# Nanobody variants against a fascin domain-containing protein

The target was a fascin domain-containing protein from Ceratobasidium sp. AG-Ba, possibly a single domain of it.

Target sequence: MSIQAGTYSLRSVLDPTIFVGTGAVPAIYPPYPAPLRSIEAAYKDAINIQPTTGGYYVLKAHGQFIGYNGTDVKLLPLGGTAVEWAIVEVNGTDVYRLELPNQGKWWMTSGVKYTTIQLVDDDESLSEEWSILPYKF

Starting nanobody (VHH), numbered sequentially along the chain: QVQLVESGGGLVQAGGSLRLSCAASGFDFSNVVMAWYRQAPGKEREWVAAIRTSTGITKYADSVKGRFTISRDNAKNTVYLQMNSLKPEDTAVYYCYVLLRDVYWGQGTQVTVSA

In silico complex, binder last:
Amino acid sequence: MSIQAGTYSLRSVLDPTIFVGTGAVPAIYPPYPAPLRSIEAAYKDAINIQPTTGGYYVLKAHGQFIGYNGTDVKLLPLGGTAVEWAIVEVNGTDVYRLELPNQGKWWMTSGVKYTTIQLVDDDESLSEEWSILPYKF
Amino acid sequence: QVQLVESGGGLVQAGGSLRLSCAASGFDFSNVVMAWYRQAPGKEREWVAAIRTSTGITKYADSVKGRFTISRDNAKNTVYLQMNSLKPEDTAVYYCYVLLRDVYWGQGTQVTVSA
């Protein structure tokens, strides 16, 4: 099932008290290209998901595109080239995995709060599985 | 209606073992994620272990790796948590949960580990 354009929160299937967010970042301009982290619900980010014509998705938080550096999932500097992510539903479960499709790397939480969301090789781990929920403050 | 019923809690000395059970009903058990959570008084809830019932793939919190084992019996719609080498720090109410469209919780079972 495709994801409609909109604003969402990402919640870990491994630990539903974990969401995706940057946490505290320096208040500077241009905006800090902060890593995305495993964070508690009170500080989760609003994540804008926009489908592309190729069937992939561009993601933004805090007005910045979500991309990566090495294995870290992170905000890109302003003017950075958008990464097109694959969003893949786990068969019949309303649960999703997020892939960097040219590299076979998937978003993963360690299950430890405040650690960076990592891009990892697929190991079929529950730590790579996410709920994509309409954002609610 | 979804029901999760935990059992097997109790009082045990440090170094001992307990086996918790979570009997599930009211949903298709064949391909879900089920898990155990715990909450000690005055502390945040802590995820402990999870299993996907279709594949048996598991994941554990670092604090319990090597000591706790989650398993399932799909014929009985039941998930287990074998807890070995228990420490006083494991004292908590243990909750079973299932992830469907929503997350559902059981009532919890008390585990108390005395020094």

All structures and binding effects described here came from computation, not from experiment.

## p.Val33Ile and p.Arg52Asp

Together, p.Val33Ile in CDR1 and p.Arg52Asp in CDR2 were predicted to be very harmful. In the starting baseline, Val33 lay against target Val13 and Leu126, and Arg52 formed a salt bridge with target Glu129. The variant could not be placed reliably, possibly because aspartate would repel Glu129.

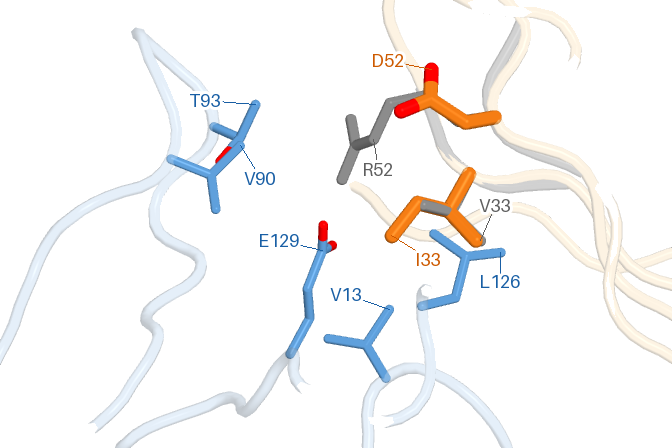
p.Val33Ile and p.Arg52Asp laid onto the earlier pose near target Val13, Leu126 and Glu129, with old side chains gray, new ones orange and target residues blue. Dashes in these pictures mark polar contacts in a single prediction; the discussion ignores those that don't recur across predictions.

## p.Val33Arg and p.Leu99Phe

The modelled interface deteriorated with p.Val33Arg and, in CDR3, p.Leu99Phe. Both original side chains touched target Val13, and the variant had no dependable binding geometry. Either a charge or a bulky ring may have suited that hydrophobic spot poorly.

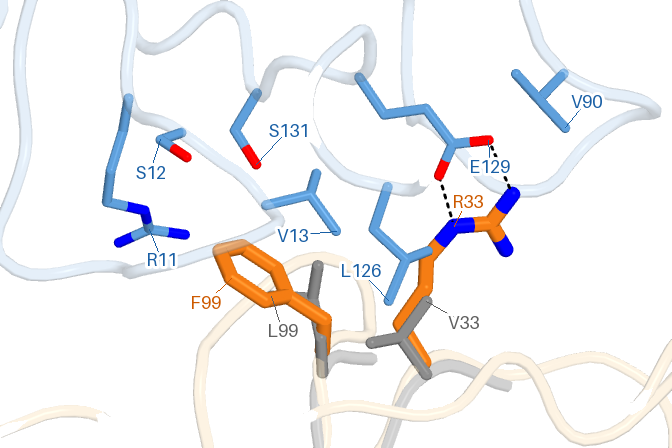
p.Val33Arg and p.Leu99Phe near target Val13 and Leu126.

## p.Leu99Val

On its own, p.Leu99Val was expected to help. Valine kept leucine's contact with target Val13, although a salt bridge from framework Glu44 to target Lys113 disappeared. The contacts did not explain the gain, but the shorter side chain may have fitted more easily. This variant became the baseline.

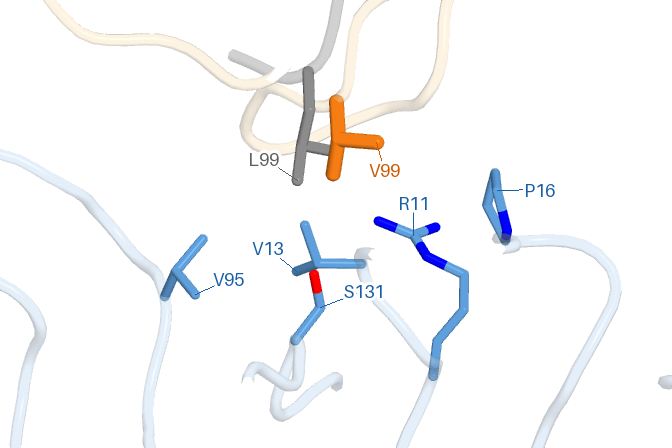
p.Leu99Val among target Arg11, Val13 and Pro16.

## p.Asp28Thr and p.Tyr97Ile

The modelled interface improved with p.Asp28Thr in CDR1 and p.Tyr97Ile in CDR3. Position 28 made no consistent contact before or after. Ile97 still rested on target Pro16 but lacked tyrosine's hydrogen bond to the target Leu14 backbone.

Elsewhere, framework Trp47 hydrogen-bonded to that backbone, binder Val99 reached Pro16, and the binder's Leu100 backbone gained a hydrogen bond to target Arg11. A smaller residue at 97 may have let CDR3 settle closer, though neither mutation was tested alone. Both entered the baseline.

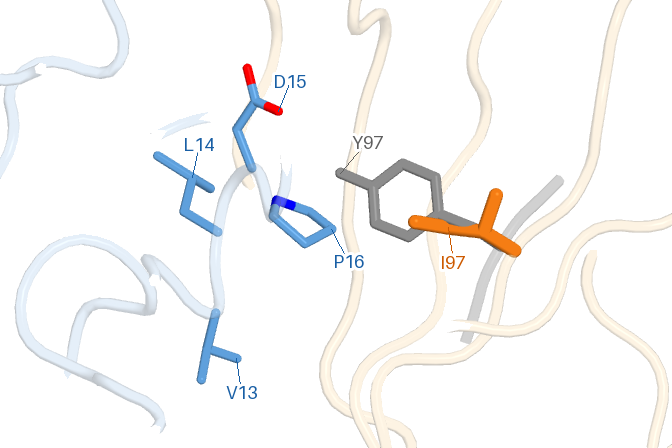
p.Tyr97Ile beside target Leu14, Asp15 and Pro16.

## p.Ile51Tyr and p.Val99Tyr

Combining p.Ile51Tyr in CDR2 with p.Val99Tyr was expected to hurt badly. Binder Ile51 had only grazed target Leu126, whereas Val99 sat against target Val13 and Pro16. No trustworthy complex emerged. A ring at 99 may have crowded that patch, but the tyrosine at 51 could also have been responsible.

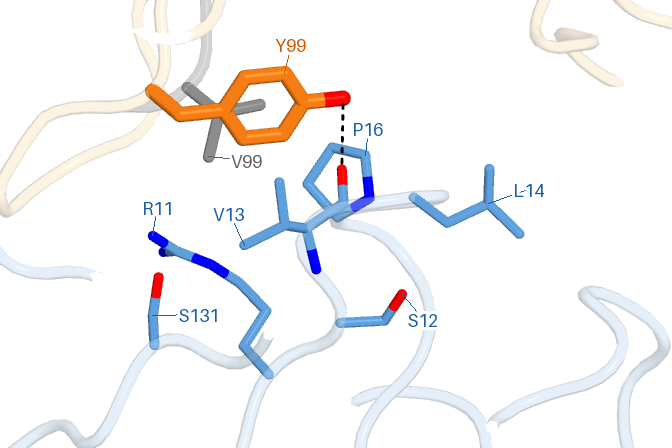
p.Val99Tyr near target Val13 and Pro16.

## p.Arg52Asn and p.Val103Phe

The pair p.Arg52Asn and p.Val103Phe was predicted to be severely harmful, and its placement was uncertain. Neutral asparagine could not replace the salt bridge to target Glu129. In CDR3, phenylalanine also added bulk where Val103 had met target Pro16.

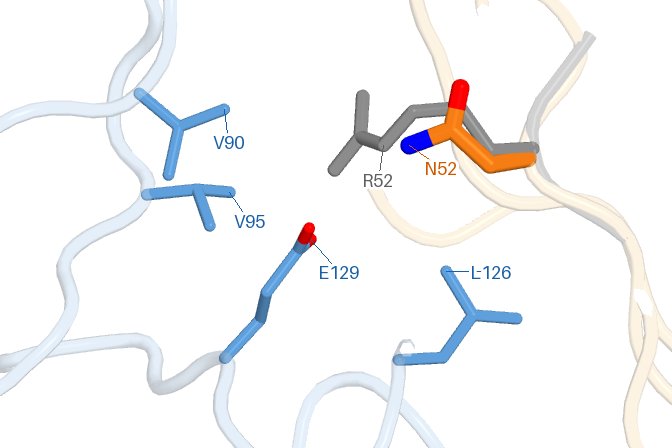
p.Arg52Asn laid onto the earlier pose near target Leu126 and Glu129.

## p.Val33Ile and p.Ile57Gln

With p.Val33Ile and, in CDR2, p.Ile57Gln, the modelled interface deteriorated sharply. Binder Ile33 kept valine's contact with target Val13 but not with Leu126. Binder Ile57 had leaned on target Glu124; glutamine instead hydrogen-bonded to its backbone and touched target Ser125. The lost hydrophobic contact may have outweighed the new bond.

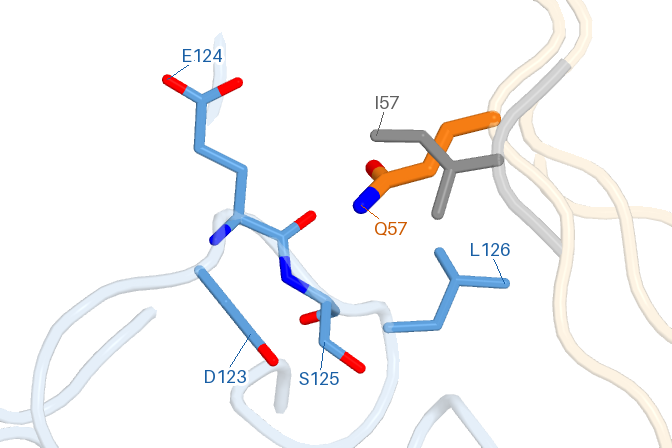
p.Ile57Gln beside target Glu124, Ser125 and Leu126.

## p.Val33Gly and p.Arg52Tyr

Introducing p.Val33Gly with p.Arg52Tyr was expected to hurt greatly. Glycine left no side chain to cover target Val13 and Leu126, and tyrosine offered no positive charge to target Glu129. Either loss could explain why the nanobody found no convincing position.

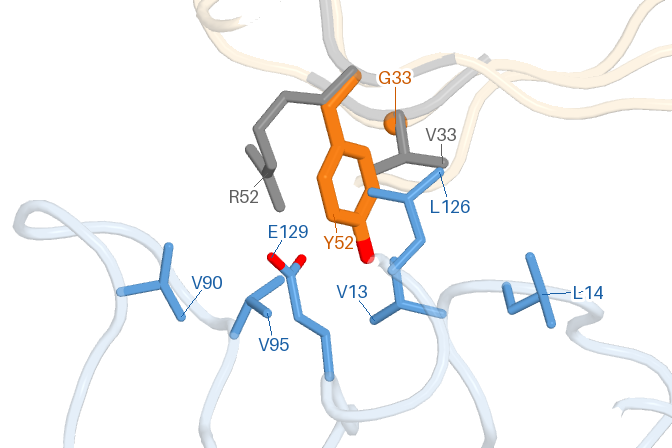
p.Arg52Tyr and p.Val33Gly laid onto the earlier pose near target Val13, Leu126 and Glu129.

## p.Ser54Leu and p.Ile97Tyr

A variant with p.Ser54Leu in CDR2 and the reversion p.Ile97Tyr was predicted to be harmful. Neither residue at 54 engaged the target consistently. Tyr97 kept the contact with target Pro16 and regained its hydrogen bond to the target Leu14 backbone.

However, binder Val99 left Pro16, and the hydrogen bonds from framework Tyr37 to target Asp15 and from the binder's Leu100 backbone to target Arg11 were lost. This again suggested that tyrosine at 97 made its own bond at its neighbours' expense.

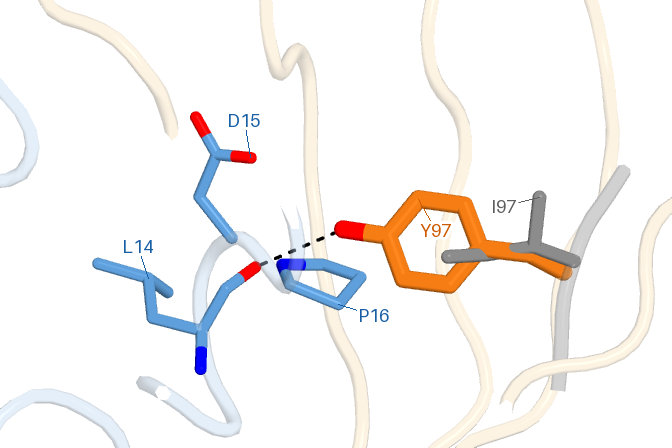
p.Ile97Tyr beside target Leu14, Asp15 and Pro16.

## p.Arg52Tyr

Alone, p.Arg52Tyr made the modelled interface deteriorate severely. The arginine that paired with target Glu129 was gone, and no reliable arrangement remained. Replacing this one residue was therefore enough to unsettle the prediction.

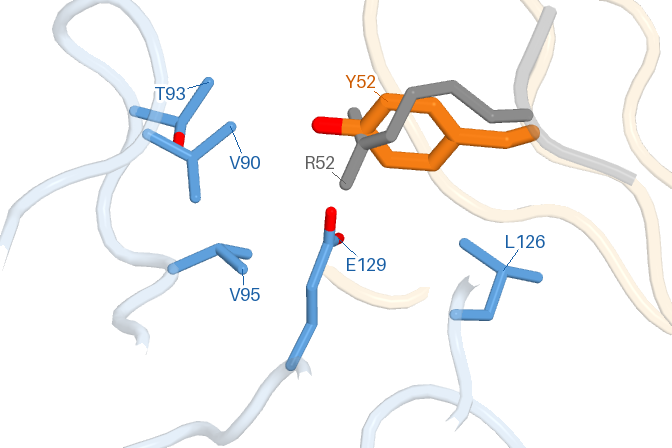
p.Arg52Tyr near target Val90, Thr93 and Glu129.

## p.Arg52Ser

The single mutation p.Arg52Ser was predicted to be highly harmful. Serine had neither the length nor the charge to bridge to target Glu129, and the complex was poorly defined. Since a small residue failed as a large one had, bulk alone seemed an unlikely cause.

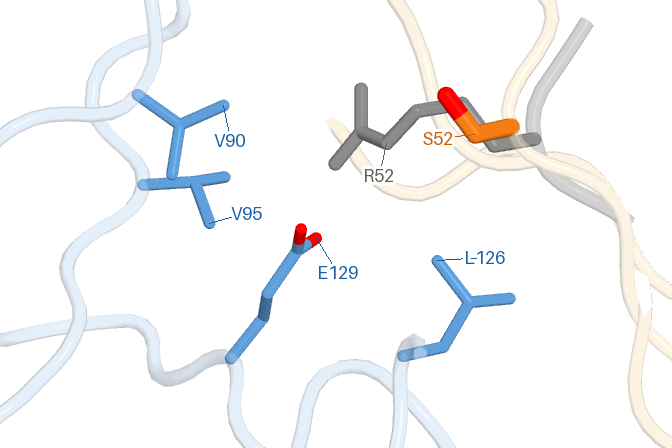
p.Arg52Ser near target Leu126 and Glu129.

## p.Arg52Glu and p.Ile57Trp

Pairing p.Arg52Glu with p.Ile57Trp was expected to hurt considerably, and gave no credible docking. Glutamate put a like charge where arginine had met target Glu129, while tryptophan enlarged the side chain that had touched target Glu124. Losing the arginine was probably sufficient, so little could be inferred about tryptophan.

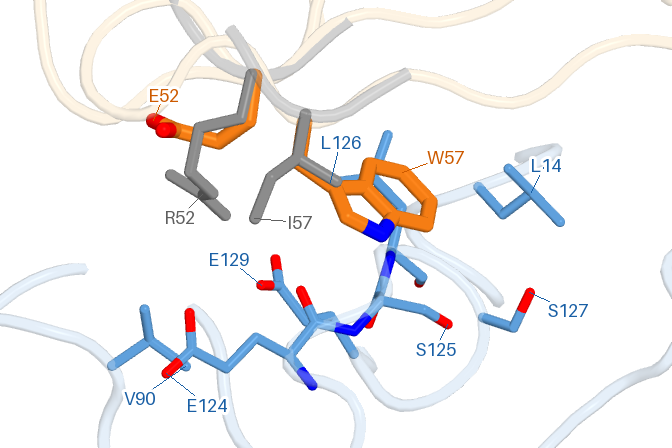
p.Ile57Trp and p.Arg52Glu laid onto the earlier pose near target Glu124 and Glu129.

## p.Leu100Lys and p.Val103Ala

The modelled interface deteriorated markedly under the CDR3 mutations p.Leu100Lys and p.Val103Ala. The backbone hydrogen bond from binder position 100 moved from target Arg11 to Ser131, while Ala103 still touched target Pro16. Binder Trp47 lost its hydrogen bond to the target Leu14 backbone, and binder Arg101 its salt bridge with target Asp94. Lysine near the positive Arg11, or the smaller residue at 103, may have disturbed the loop.

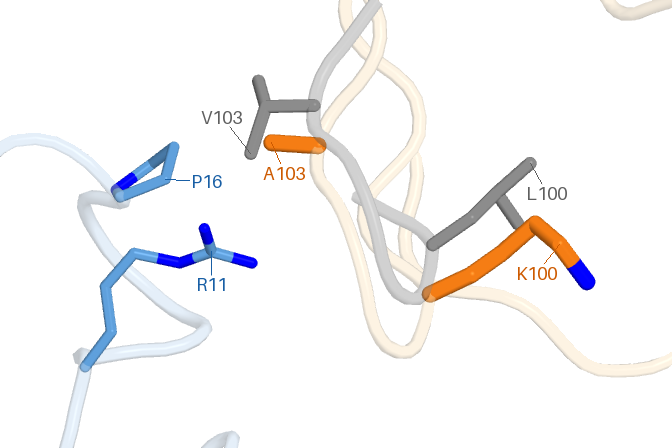
p.Leu100Lys and p.Val103Ala near target Arg11 and Pro16.

## p.Ile57Asn and p.Thr58Ser

The adjacent CDR2 mutations p.Ile57Asn and p.Thr58Ser were predicted to be helpful. Where Ile57 had rested on target Glu124, asparagine only brushed Glu124 and Leu126. Ser58 also grazed Leu126, whereas threonine had made no lasting contact. Such light contacts did not account for the gain or show which mutation produced it. Both joined the baseline.

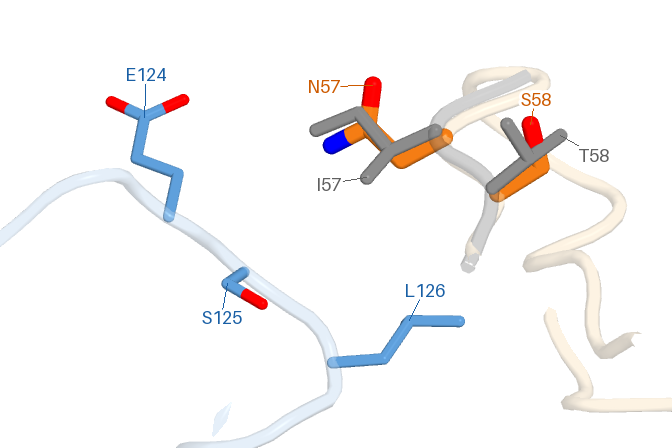
p.Ile57Asn and p.Thr58Ser beside target Glu124, Ser125 and Leu126.

## p.Ala50Val and p.Val103Asp

Together, p.Ala50Val in CDR2 and p.Val103Asp were expected to hurt substantially. Binder Ala50 had lightly touched target Leu14 and Leu126, and Val103 had lain against target Arg11 and Pro16. The variant's position was unresolved. Aspartate may have been a poor partner for the nonpolar proline ring despite the nearby arginine, or valine may have crowded position 50.

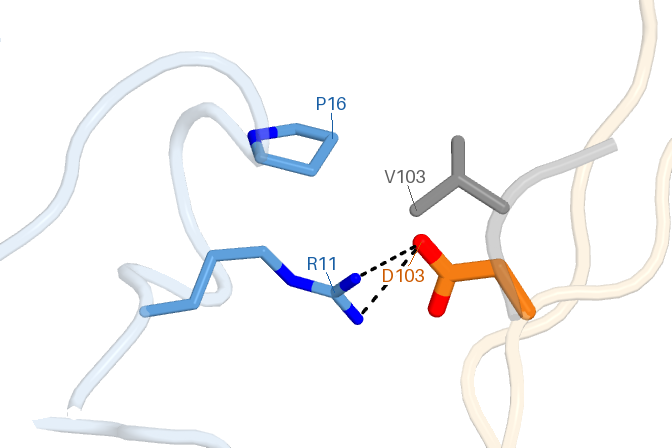
p.Val103Asp near target Arg11 and Pro16.

## p.Arg52Tyr and p.Val99Leu

With p.Arg52Tyr and the reversion p.Val99Leu, the modelled interface deteriorated greatly. The nanobody shifted, and Tyr52 touched target Val90, Asn91 and Thr93, with a hydrogen bond to Glu129 replacing the salt bridge. Leu99 retained valine's contacts with target Val13 and Pro16.

Binder Val33 lost target Val13, binder Asn31 switched its hydrogen bond from the target Asn91 backbone to that of Gly92, and binder Tyr37 traded target Asp15 for the backbones of Val13 and Leu14. The new contacts apparently did not make up for the charge pair and original fit.

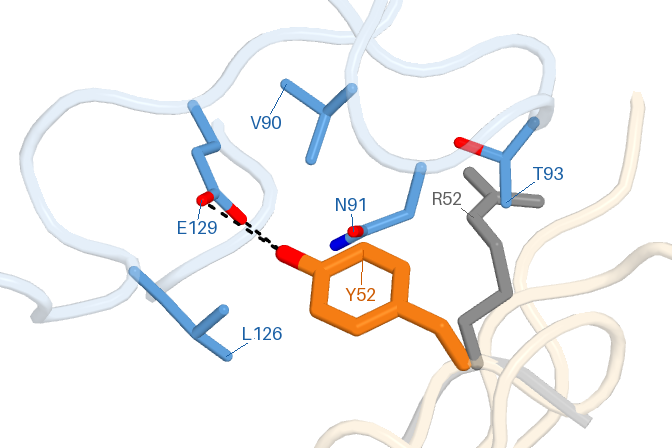
p.Arg52Tyr near target Val90, Asn91, Thr93 and Glu129, with the old binder laid onto the new pose.

## p.Arg52Lys and p.Val99Ile

The conservative pair p.Arg52Lys and p.Val99Ile was predicted to be very harmful, with no well-defined complex. Lysine kept the charge but may have lacked the reach and hydrogen-bonding geometry of arginine toward target Glu129. Isoleucine's extra carbon, where valine had met target Val13 and Pro16, could also have contributed.

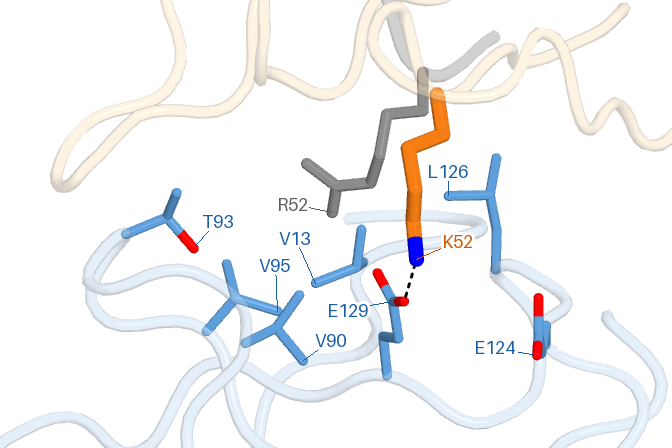
p.Arg52Lys near target Leu126 and Glu129.

## p.Arg52Gly and p.Val99Ile

Combining p.Arg52Gly with p.Val99Ile was expected to hurt severely, and the nanobody could not be positioned with confidence. Glycine removed the side chain that paired with target Glu129, which probably masked any effect of isoleucine at target Val13 and Pro16.

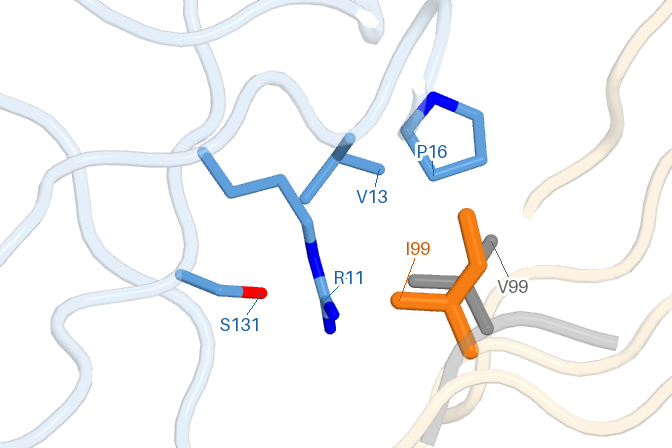
p.Val99Ile near target Val13 and Pro16.

## The resulting design

The best design carried p.Asp28Thr, p.Ile57Asn, p.Thr58Ser, p.Tyr97Ile and p.Leu99Val. Its interface was modelled with confidence and predicted to be far better than the starting one.

Final sequence: QVQLVESGGGLVQAGGSLRLSCAASGFTFSNVVMAWYRQAPGKEREWVAAIRTSTGNSKYADSVKGRFTISRDNAKNTVYLQMNSLKPEDTAVYYCIVVLRDVYWGQGTQVTVSA

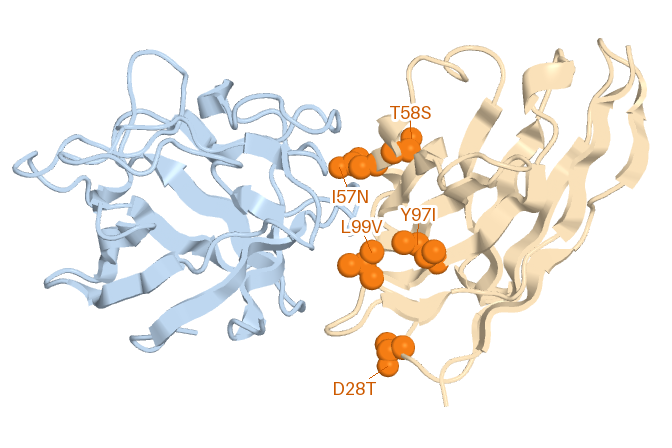
The final complex, with the target pale blue, the binder pale orange and side chains that differ from the start as orange spheres.

## What the predictions favored

Above all, the predictions favored arginine at binder position 52, paired with target Glu129. Every variant replacing it fared far worse, though only tyrosine and serine were tested alone.

The target's Val13 to Pro16 loop suited compact hydrophobic side chains: binder Val33 against Val13 and nearby Leu126, Val99 against Val13 and Pro16, and Ile97 and Val103 against Pro16. Only the preference for valine over leucine at 99 was isolated. Framework Tyr37, Trp47 and CDR2 Lys59 covered target Leu14, Asp15 and Thr17 between them, but were never varied.

Polar contacts completed the site. The binder's Leu100 and Arg101 backbones hydrogen-bonded to target Arg11, Arg101 paired with target Asp94, and binder Asn31 bonded to the target Asn91 backbone. Small polar residues were favored as a pair at binder positions 57 and 58.

Besides losing Arg52, the changes to avoid, on evidence from paired mutations, were aromatic rings at binder positions 97 and 99, replacements for Val33 or Val103, and new hydrogen bonds gained at the cost of existing contacts.